The target is a muconolactone isomerase domain-containing protein from Cyanobacteriota, and the sequence used may be a single domain of it. The site spans one face of a helix and the neighbouring strands, where hydrophobic side chains lie among polar and acidic ones.

Target sequence: MNRYMVEVTLSGVDPNQFETLAAKEQEVVAELTKTGFIEQIYVRNDLSGAYLVVEERDESYVRQQFNRFPLFPYMTLKLVQLQNQS

The binder is a nanobody of 125 residues, which starts as: QVQLQESGGGLVQAGGSLRLSCAASGRILYILGMGWFRQAPGKEREFVATINFYDDKTYYTDSVKGRFTISRDNAKNTVYLQMNSLKPDDTAVYYCAARFNPRVDPYNQNNYNYWGQGTQVTVSS

Modelled complex:
């Protein structure tokens, strides 16, 4: 299992849809926190995105987990692998 | 951009009950916990109770265990504090607070990202 910093940037979300999508995303994020995929979250002050610390086998599995996010069509993801904590 | 709105405060006799509510509104992204702090005149703000949104675990300061119950609305960013068997020592301004990081010490006020304006609770003897 590897740890990644995932920089999420949102763009192109219809303002009329944002509340609905974000509410559904909150449920997915809560589930993924419970399973241990999401370790930490830091939300940008302007709400343009967030930084997530995640744990997964490799980058392709990280991207697969992000497919579950309702806001995924509007995301740009940048992944950086972190050292594992022992 | 995120607003926390408390309600339900007021004046009550010792032994009575109050129910506080707090709703988060605005452009919300990733609230994973909400809780309550209180500040009596001349004292530091202290932790009262919190609930995790991802596993529904609850935490309380010792002086309120068995008397206060925190709960949440499953579909919304809203929490409630049911306060029973109120004592004059419970008199304070009660602040709602929210956090987005799940792996932080929930007793530490510095780990809460959003704060309400506060609601006064006064318990008369």
């Amino acid at each position: 299992m590897n740890r990644y910093m995932v920089e999420v940037t949102l763009s192109g979300v219809d303002p009329n849809q944002f509340e609905t999508l974000a509410a559904k995303e909150q449920e997915v994020v809560a589930e993924l926190t419970k399973t241990g995929f999401i370790e930490q979250i830091y939300v940008r002050n302007d709400l343009s995105g967030a930084y997530l610390v995640v744990e997964e086998r490799d980058e392709s599995y990280v991207r697969q987990q992000f497919n579950r996010f309702p806001l995924f069509p509007y995301m740009t993801l940048k992944l950086v692998q972190l050292q594992n904590q022992s | 951009q995120v607003q926390l709105q408390e309600s339900g405060g007021g004046l009550v006799q010792a032994g009575g009950s109050l129910r506080l509510s707090c709703a988060a509104s605005g452009r919300i992204l990733y609230i994973l916990g909400m809780g309550w702090f209180r500040q009596a005149p001349g004292k530091e703000r202290e932790f009262v109770a919190t609930i995790n949104f991802y596993d529904d675990k609850t935490y309380y300061t010792d002086s309120v265990k068995g008397r206060f119950t925190i709960s949440r609305d499953n579909a919304k960013n809203t929490v409630y504090l049911q306060m029973n068997s109120l004592k004059p020592d419970d008199t304070a301004v009660y602040y709602c607070a929210a956090r987005f990081n799940p792996r932080v010490d929930p007793y530490n006020q510095n780990n809460y990202n959003y704060w309400g304006q506060g609601t006064q609770v006064t318990v008369s003897s």

Nothing here has been tested in an assay; all structures and effects on binding are model predictions. Residues are numbered sequentially along each chain, not by an antibody scheme. Each variant is made from the best design so far, called the parent sequence, and compared with it.

The first change is N101->E in the binder's CDR3, where the asparagine rests against target Q40 and hydrogen-bonds to target Y42. The predicted call is far worse. The variant has no reliably placed complex, so its contacts cannot be read. Glutamate is longer, cannot donate a hydrogen bond and brings negative charge near target E39, any of which may contribute.

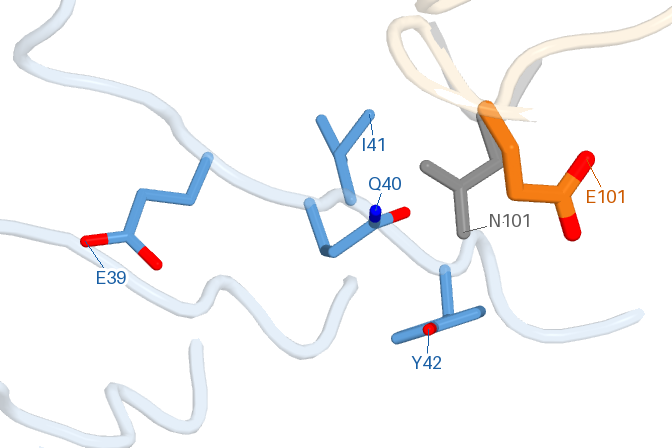
Close-up of N101->E, with the old side chain in gray, the new one in orange and target E39, Q40, I41 and Y42 in blue. In every panel, a dashed line is a polar contact in that particular model; the discussion ignores those that don't recur across predictions.

N101->D replaces the same partner of target Q40 and Y42 with an acid of nearly identical shape. Against the parent sequence, this variant is expected to bind much more weakly, and its placement is uncertain. Since length is preserved, the likelier cause is the added charge or the missing amide donor.

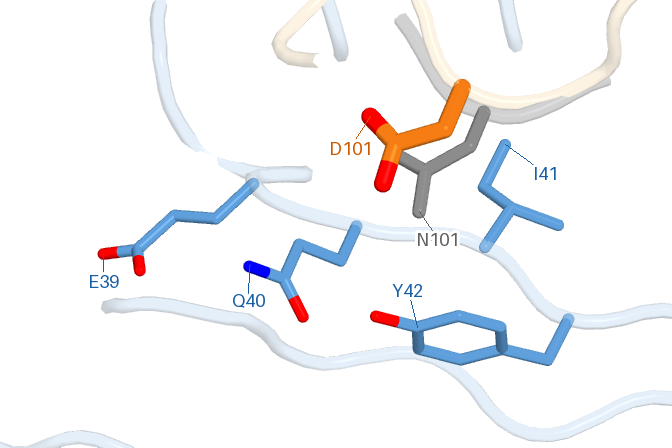
N101->D, overlaid on the parent pose beside target E39, Q40, I41 and Y42.

I31->M alters a CDR1 residue whose backbone hydrogen-bonds to target Q26. In the modelled complex, the variant binds less favorably than the parent sequence. The backbone bond survives, and binder N101 gains a bond to the backbone of target I41. However, binder L32 loses its packing with target A30, as does binder F100 with target I41 and Y42. The branched isoleucine may help position these neighbours.

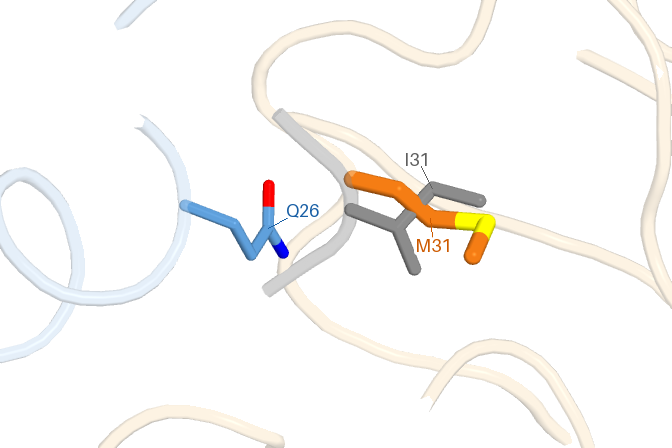
I31->M, shown with target Q26.

Y54->M replaces the CDR2 tyrosine that lies against A30 and T33 of the target helix. The change is predicted to reduce affinity sharply, and no dependable binding geometry emerges. A flexible methionine probably covers this surface less well than a broad, rigid ring.

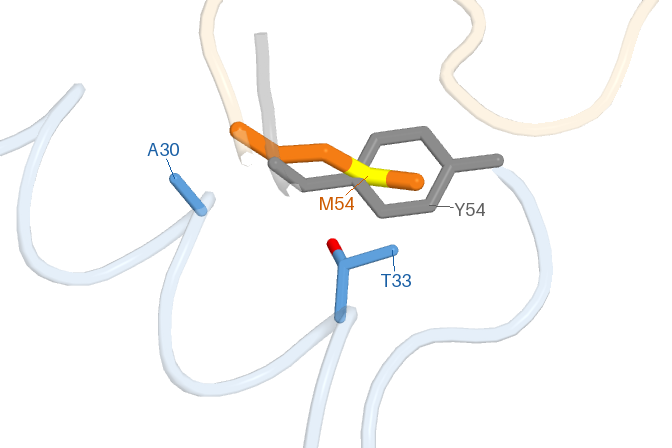
Y54->M beside target A30 and T33.

R103->A shortens a CDR3 arginine that lies along target E39 and hydrogen-bonds to its backbone. On this prediction, the change would make binding far weaker. The model cannot place the variant with confidence. Alanine gives up reach, hydrogen-bond donors and a positive charge that plausibly suits the acidic E39.

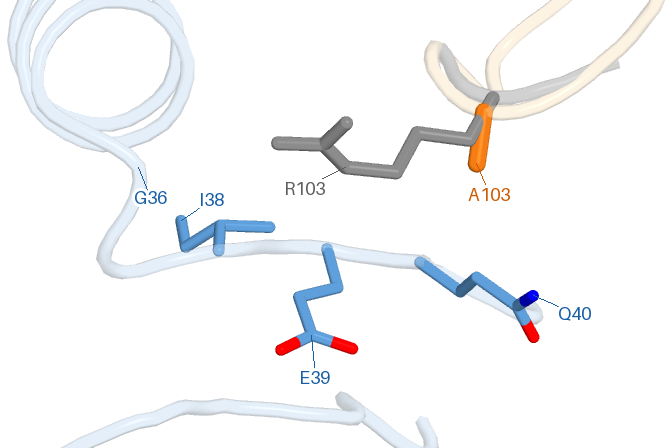
R103->A with target G36, I38, E39 and Q40.

Y30->L changes a CDR1 tyrosine that sits among target E25, V29, I41, V43 and A50, hydrogen-bonding to E25 and, through its own backbone, to Q26. Modelled with the target, the variant appears to be a weaker binder. Leucine touches target Q26, V29, I41 and V43 but makes neither hydrogen bond and misses A50. New contacts elsewhere, including binder L29 with target F18, apparently do not compensate.

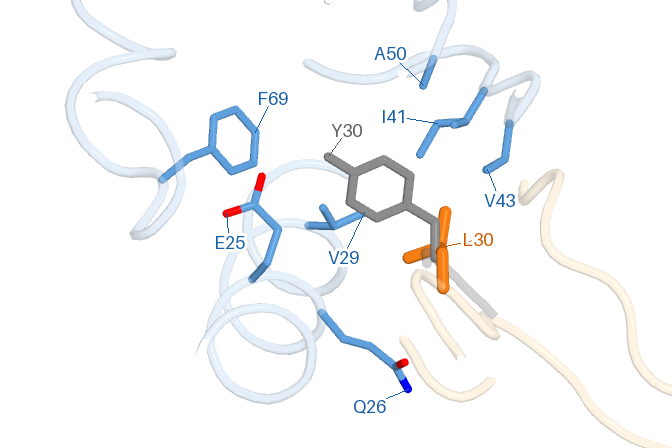
Y30->L among target E25, Q26, V29, I41, V43, A50 and F69.

L32->V shortens the CDR1 leucine that meets target V29 and A30. The computed verdict is much worse, with no trustworthy pose. Valine is also hydrophobic, but it branches closer to the backbone and may fail to reach the helix.

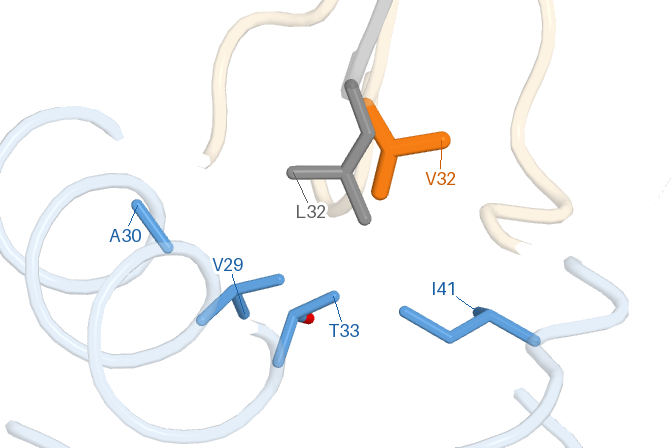
L32->V with target V29, A30, T33 and I41.

R103->L puts a medium-sized hydrophobic residue in place of the arginine against target E39. Relative to the parent sequence, predicted binding is far weaker, and the new contacts are unresolved. Greater bulk than alanine evidently is not enough, which suggests a need for arginine's length or polar tip.

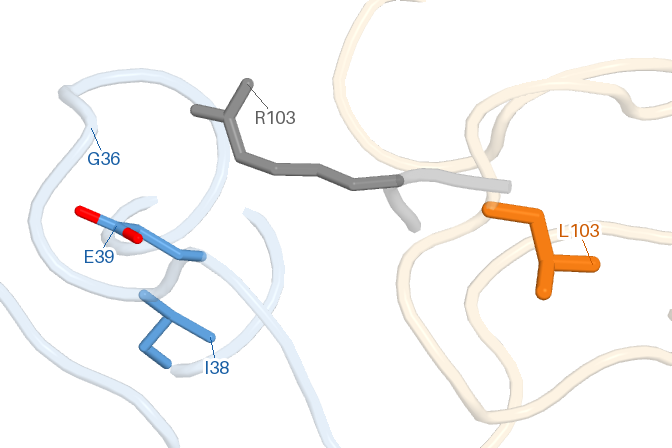
R103->L, overlaid on the parent pose near target G36, I38 and E39.

N101->W introduces a large aromatic group where asparagine contacts target Q40 and Y42. In the computed complex, the variant binds far less favorably than the parent sequence and has no well-defined position. The indole may crowd the target strand. Together with the acidic replacements, this points to a preference for a small, neutral amide.

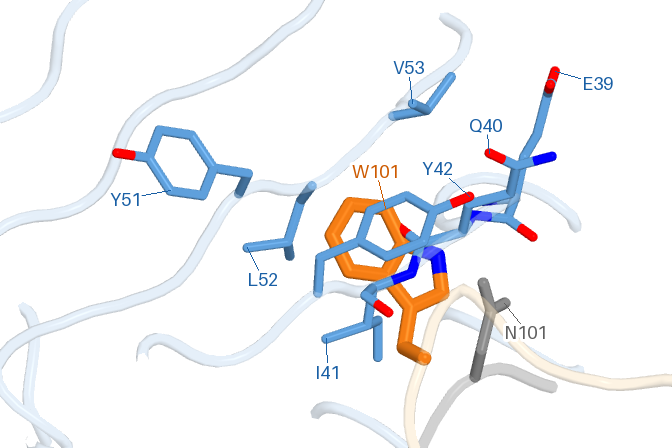
N101->W, overlaid on the parent pose with target E39 to Y42 and Y51 to V53.

R103->W exchanges the arginine beside target E39 for another large side chain. This is predicted to lower affinity greatly, and the model settles on no reliable arrangement. Small, aliphatic and aromatic replacements all fare poorly, so the flexible, positively charged side chain probably matters more than size alone.

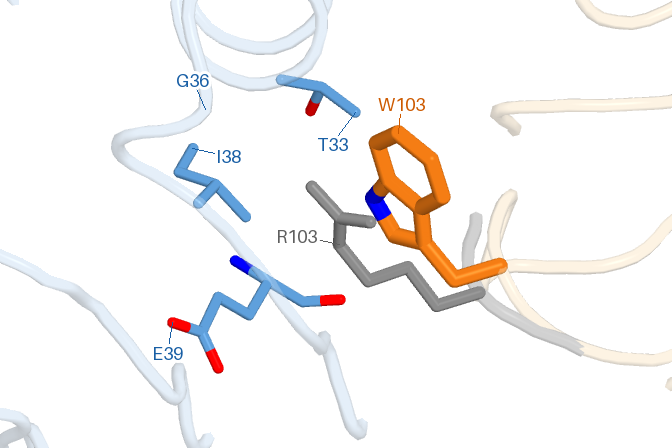
R103->W, overlaid on the parent pose with target T33, G36, I38 and E39.

Y114->H alters a CDR3 tyrosine that only grazes target L47. According to the model, it would weaken binding, and the resulting pose is uncertain. So marginal a contact does not explain the loss, although the tyrosine might support the binder's own loop.

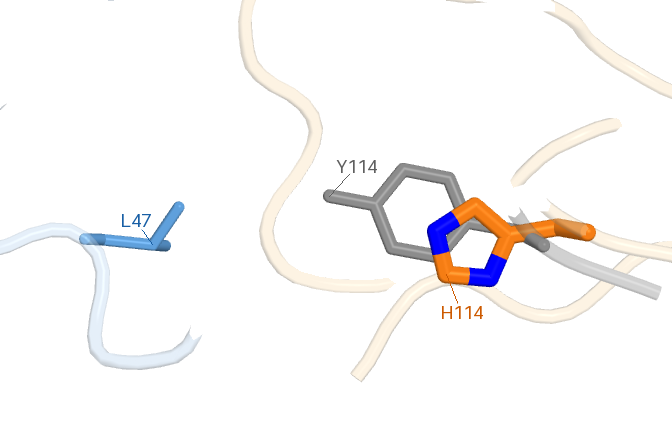
Y114->H beside target L47.

I28->F enlarges a CDR1 residue that lightly brushes target F18 and A22. The modelled variant appears to be a stronger binder, and it becomes the parent sequence. F28 remains peripheral, skimming target F18, A22 and L47, while binder L29 now packs against target F18. Binder Y30 loses its contact with target A50, and binder R103 its bond to the target E39 backbone, so that particular bond seems dispensable. The gain may be indirect, with the ring adjusting how CDR1 sits.

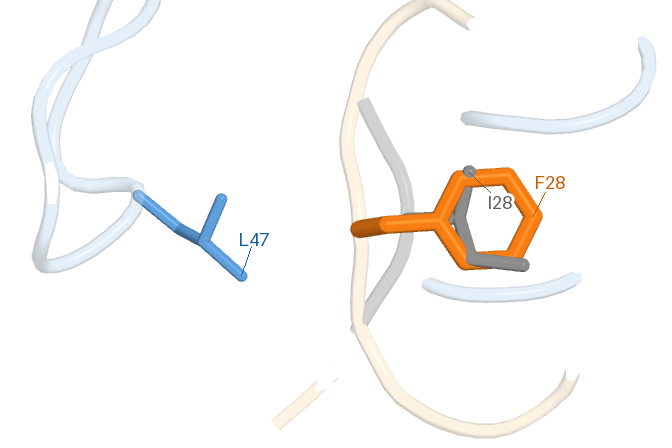
I28->F beside target L47.

Y30->F, made with F28 in place, removes the hydroxyl from a tyrosine that hydrogen-bonds to target E25 and lies against E25, V29 and I41. The predicted result is worse. Phenylalanine contacts target V29, I41 and V43, but the E25 bond disappears, as does the bond from binder N101 to target Y42. As with leucine, hydrophobic contact alone seems insufficient.

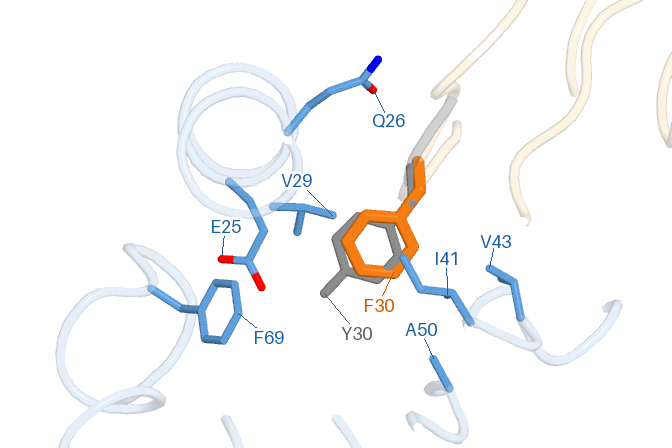
Y30->F among target E25, Q26, V29, I41, V43, A50 and F69.

Y30->R places a positive charge where the tyrosine meets target E25, V29 and I41. Compared with the parent sequence, the variant is expected to bind far more weakly, and it cannot be positioned reliably. Arginine could in principle pair with E25, but its charged group is probably ill suited to the hydrophobic surroundings.

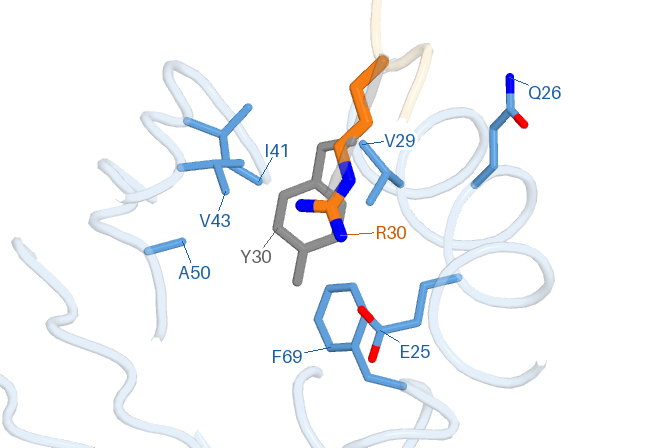
Y30->R among target E25, Q26, V29, I41, V43, A50 and F69.

F28->Y adds a hydroxyl to the binder ring that skims target F18, A22 and L47. In the model, the variant binds about as favorably as the parent sequence, which keeps F28. Tyrosine makes the same light contacts, suggesting that the hydroxyl is accommodated but finds no useful partner.

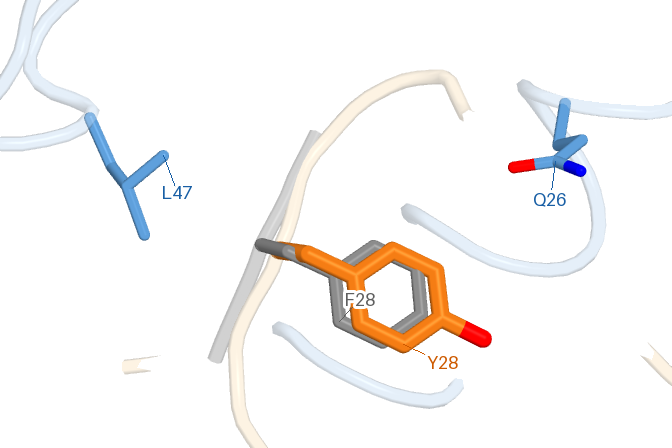
F28->Y with target Q26 and L47.

F100->W enlarges the CDR3 ring that lies across target I41, Y42 and V43. It is predicted to leave affinity roughly unchanged and is not carried forward. Tryptophan retains those contacts and adds a hydrogen bond to the backbone of target I41. The cost of fitting a larger ring may offset that bond.

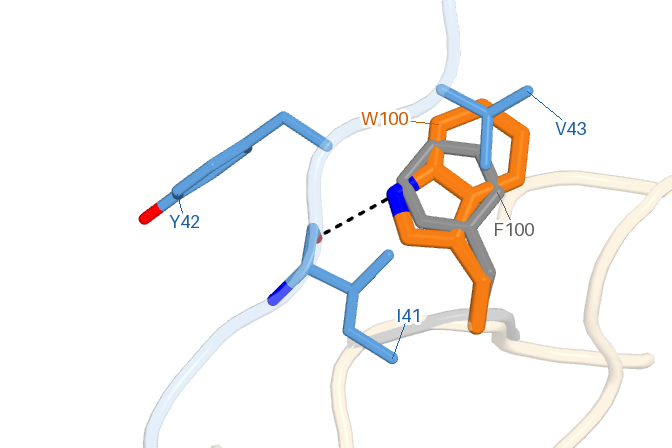
F100->W against target I41, Y42 and V43.

F100->N substitutes a small polar residue for the same ring on target I41, Y42 and V43. On this prediction, binding would be far stronger, and the change is kept. N100 packs only against target V43, while binder Y30 recovers its contact with target A50 and the hydrogen bond from its backbone to target Q26. Position 100 itself touches less of the target, so the benefit may come from letting nearby residues seat more closely than either aromatic ring allows.

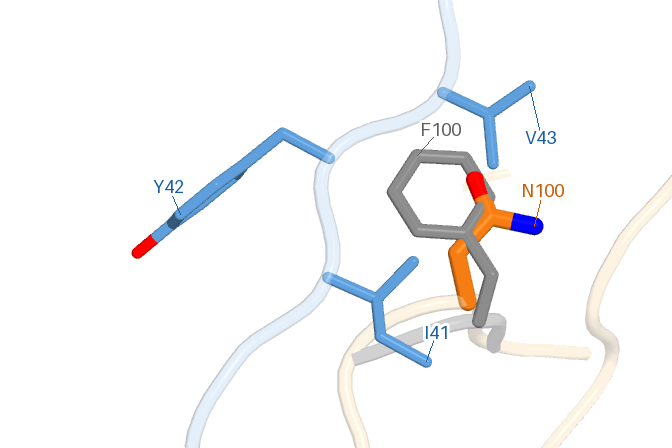
F100->N against target I41, Y42 and V43.

The best design overall is I28->F/F100->N, which has a confidently modelled interface and is predicted to bind far better than the starting nanobody.

Final sequence: QVQLQESGGGLVQAGGSLRLSCAASGRFLYILGMGWFRQAPGKEREFVATINFYDDKTYYTDSVKGRFTISRDNAKNTVYLQMNSLKPDDTAVYYCAARNNPRVDPYNQNNYNYWGQGTQVTVSS

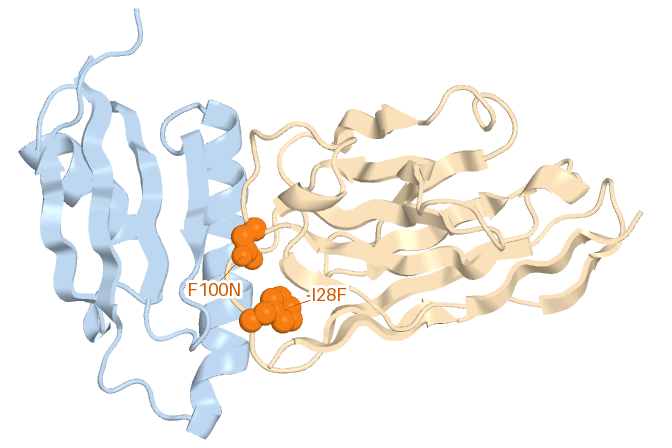
The whole final complex, with the target in pale blue, the binder in pale orange and the side chains of I28->F/F100->N as orange spheres.

Against this target, the predictions favor a binder that covers the hydrophobic surface between helix and strands while satisfying the polar groups around it. Binder position 30 is best served by tyrosine, whose ring meets target V29, I41, V43 and A50 and whose hydroxyl can bond to E25. Leucine at 32 and tyrosine at 54 cover the target helix around V29, A30 and T33. Isoleucine is preferred to methionine at 31, where the binder backbone bonds to target Q26.

In CDR3, the predictions favor a small, neutral amide at 101, which in the final model bonds to target Y42 and the backbone of I41. They favor arginine at 103, where it lies against target E39 and bonds to the backbone of T33. Asparagine does better than a large ring at 100, and either phenylalanine or tyrosine suits peripheral position 28.

The changes to avoid, on these predictions, are acids or bulk at 101, uncharged hydrophobic residues at 103, a shorter side chain at 32, and the tested replacements for the tyrosines at 30, 54 and 114. A residue's own contacts are an incomplete guide, since both predicted gains coincide with new contacts made by other binder residues.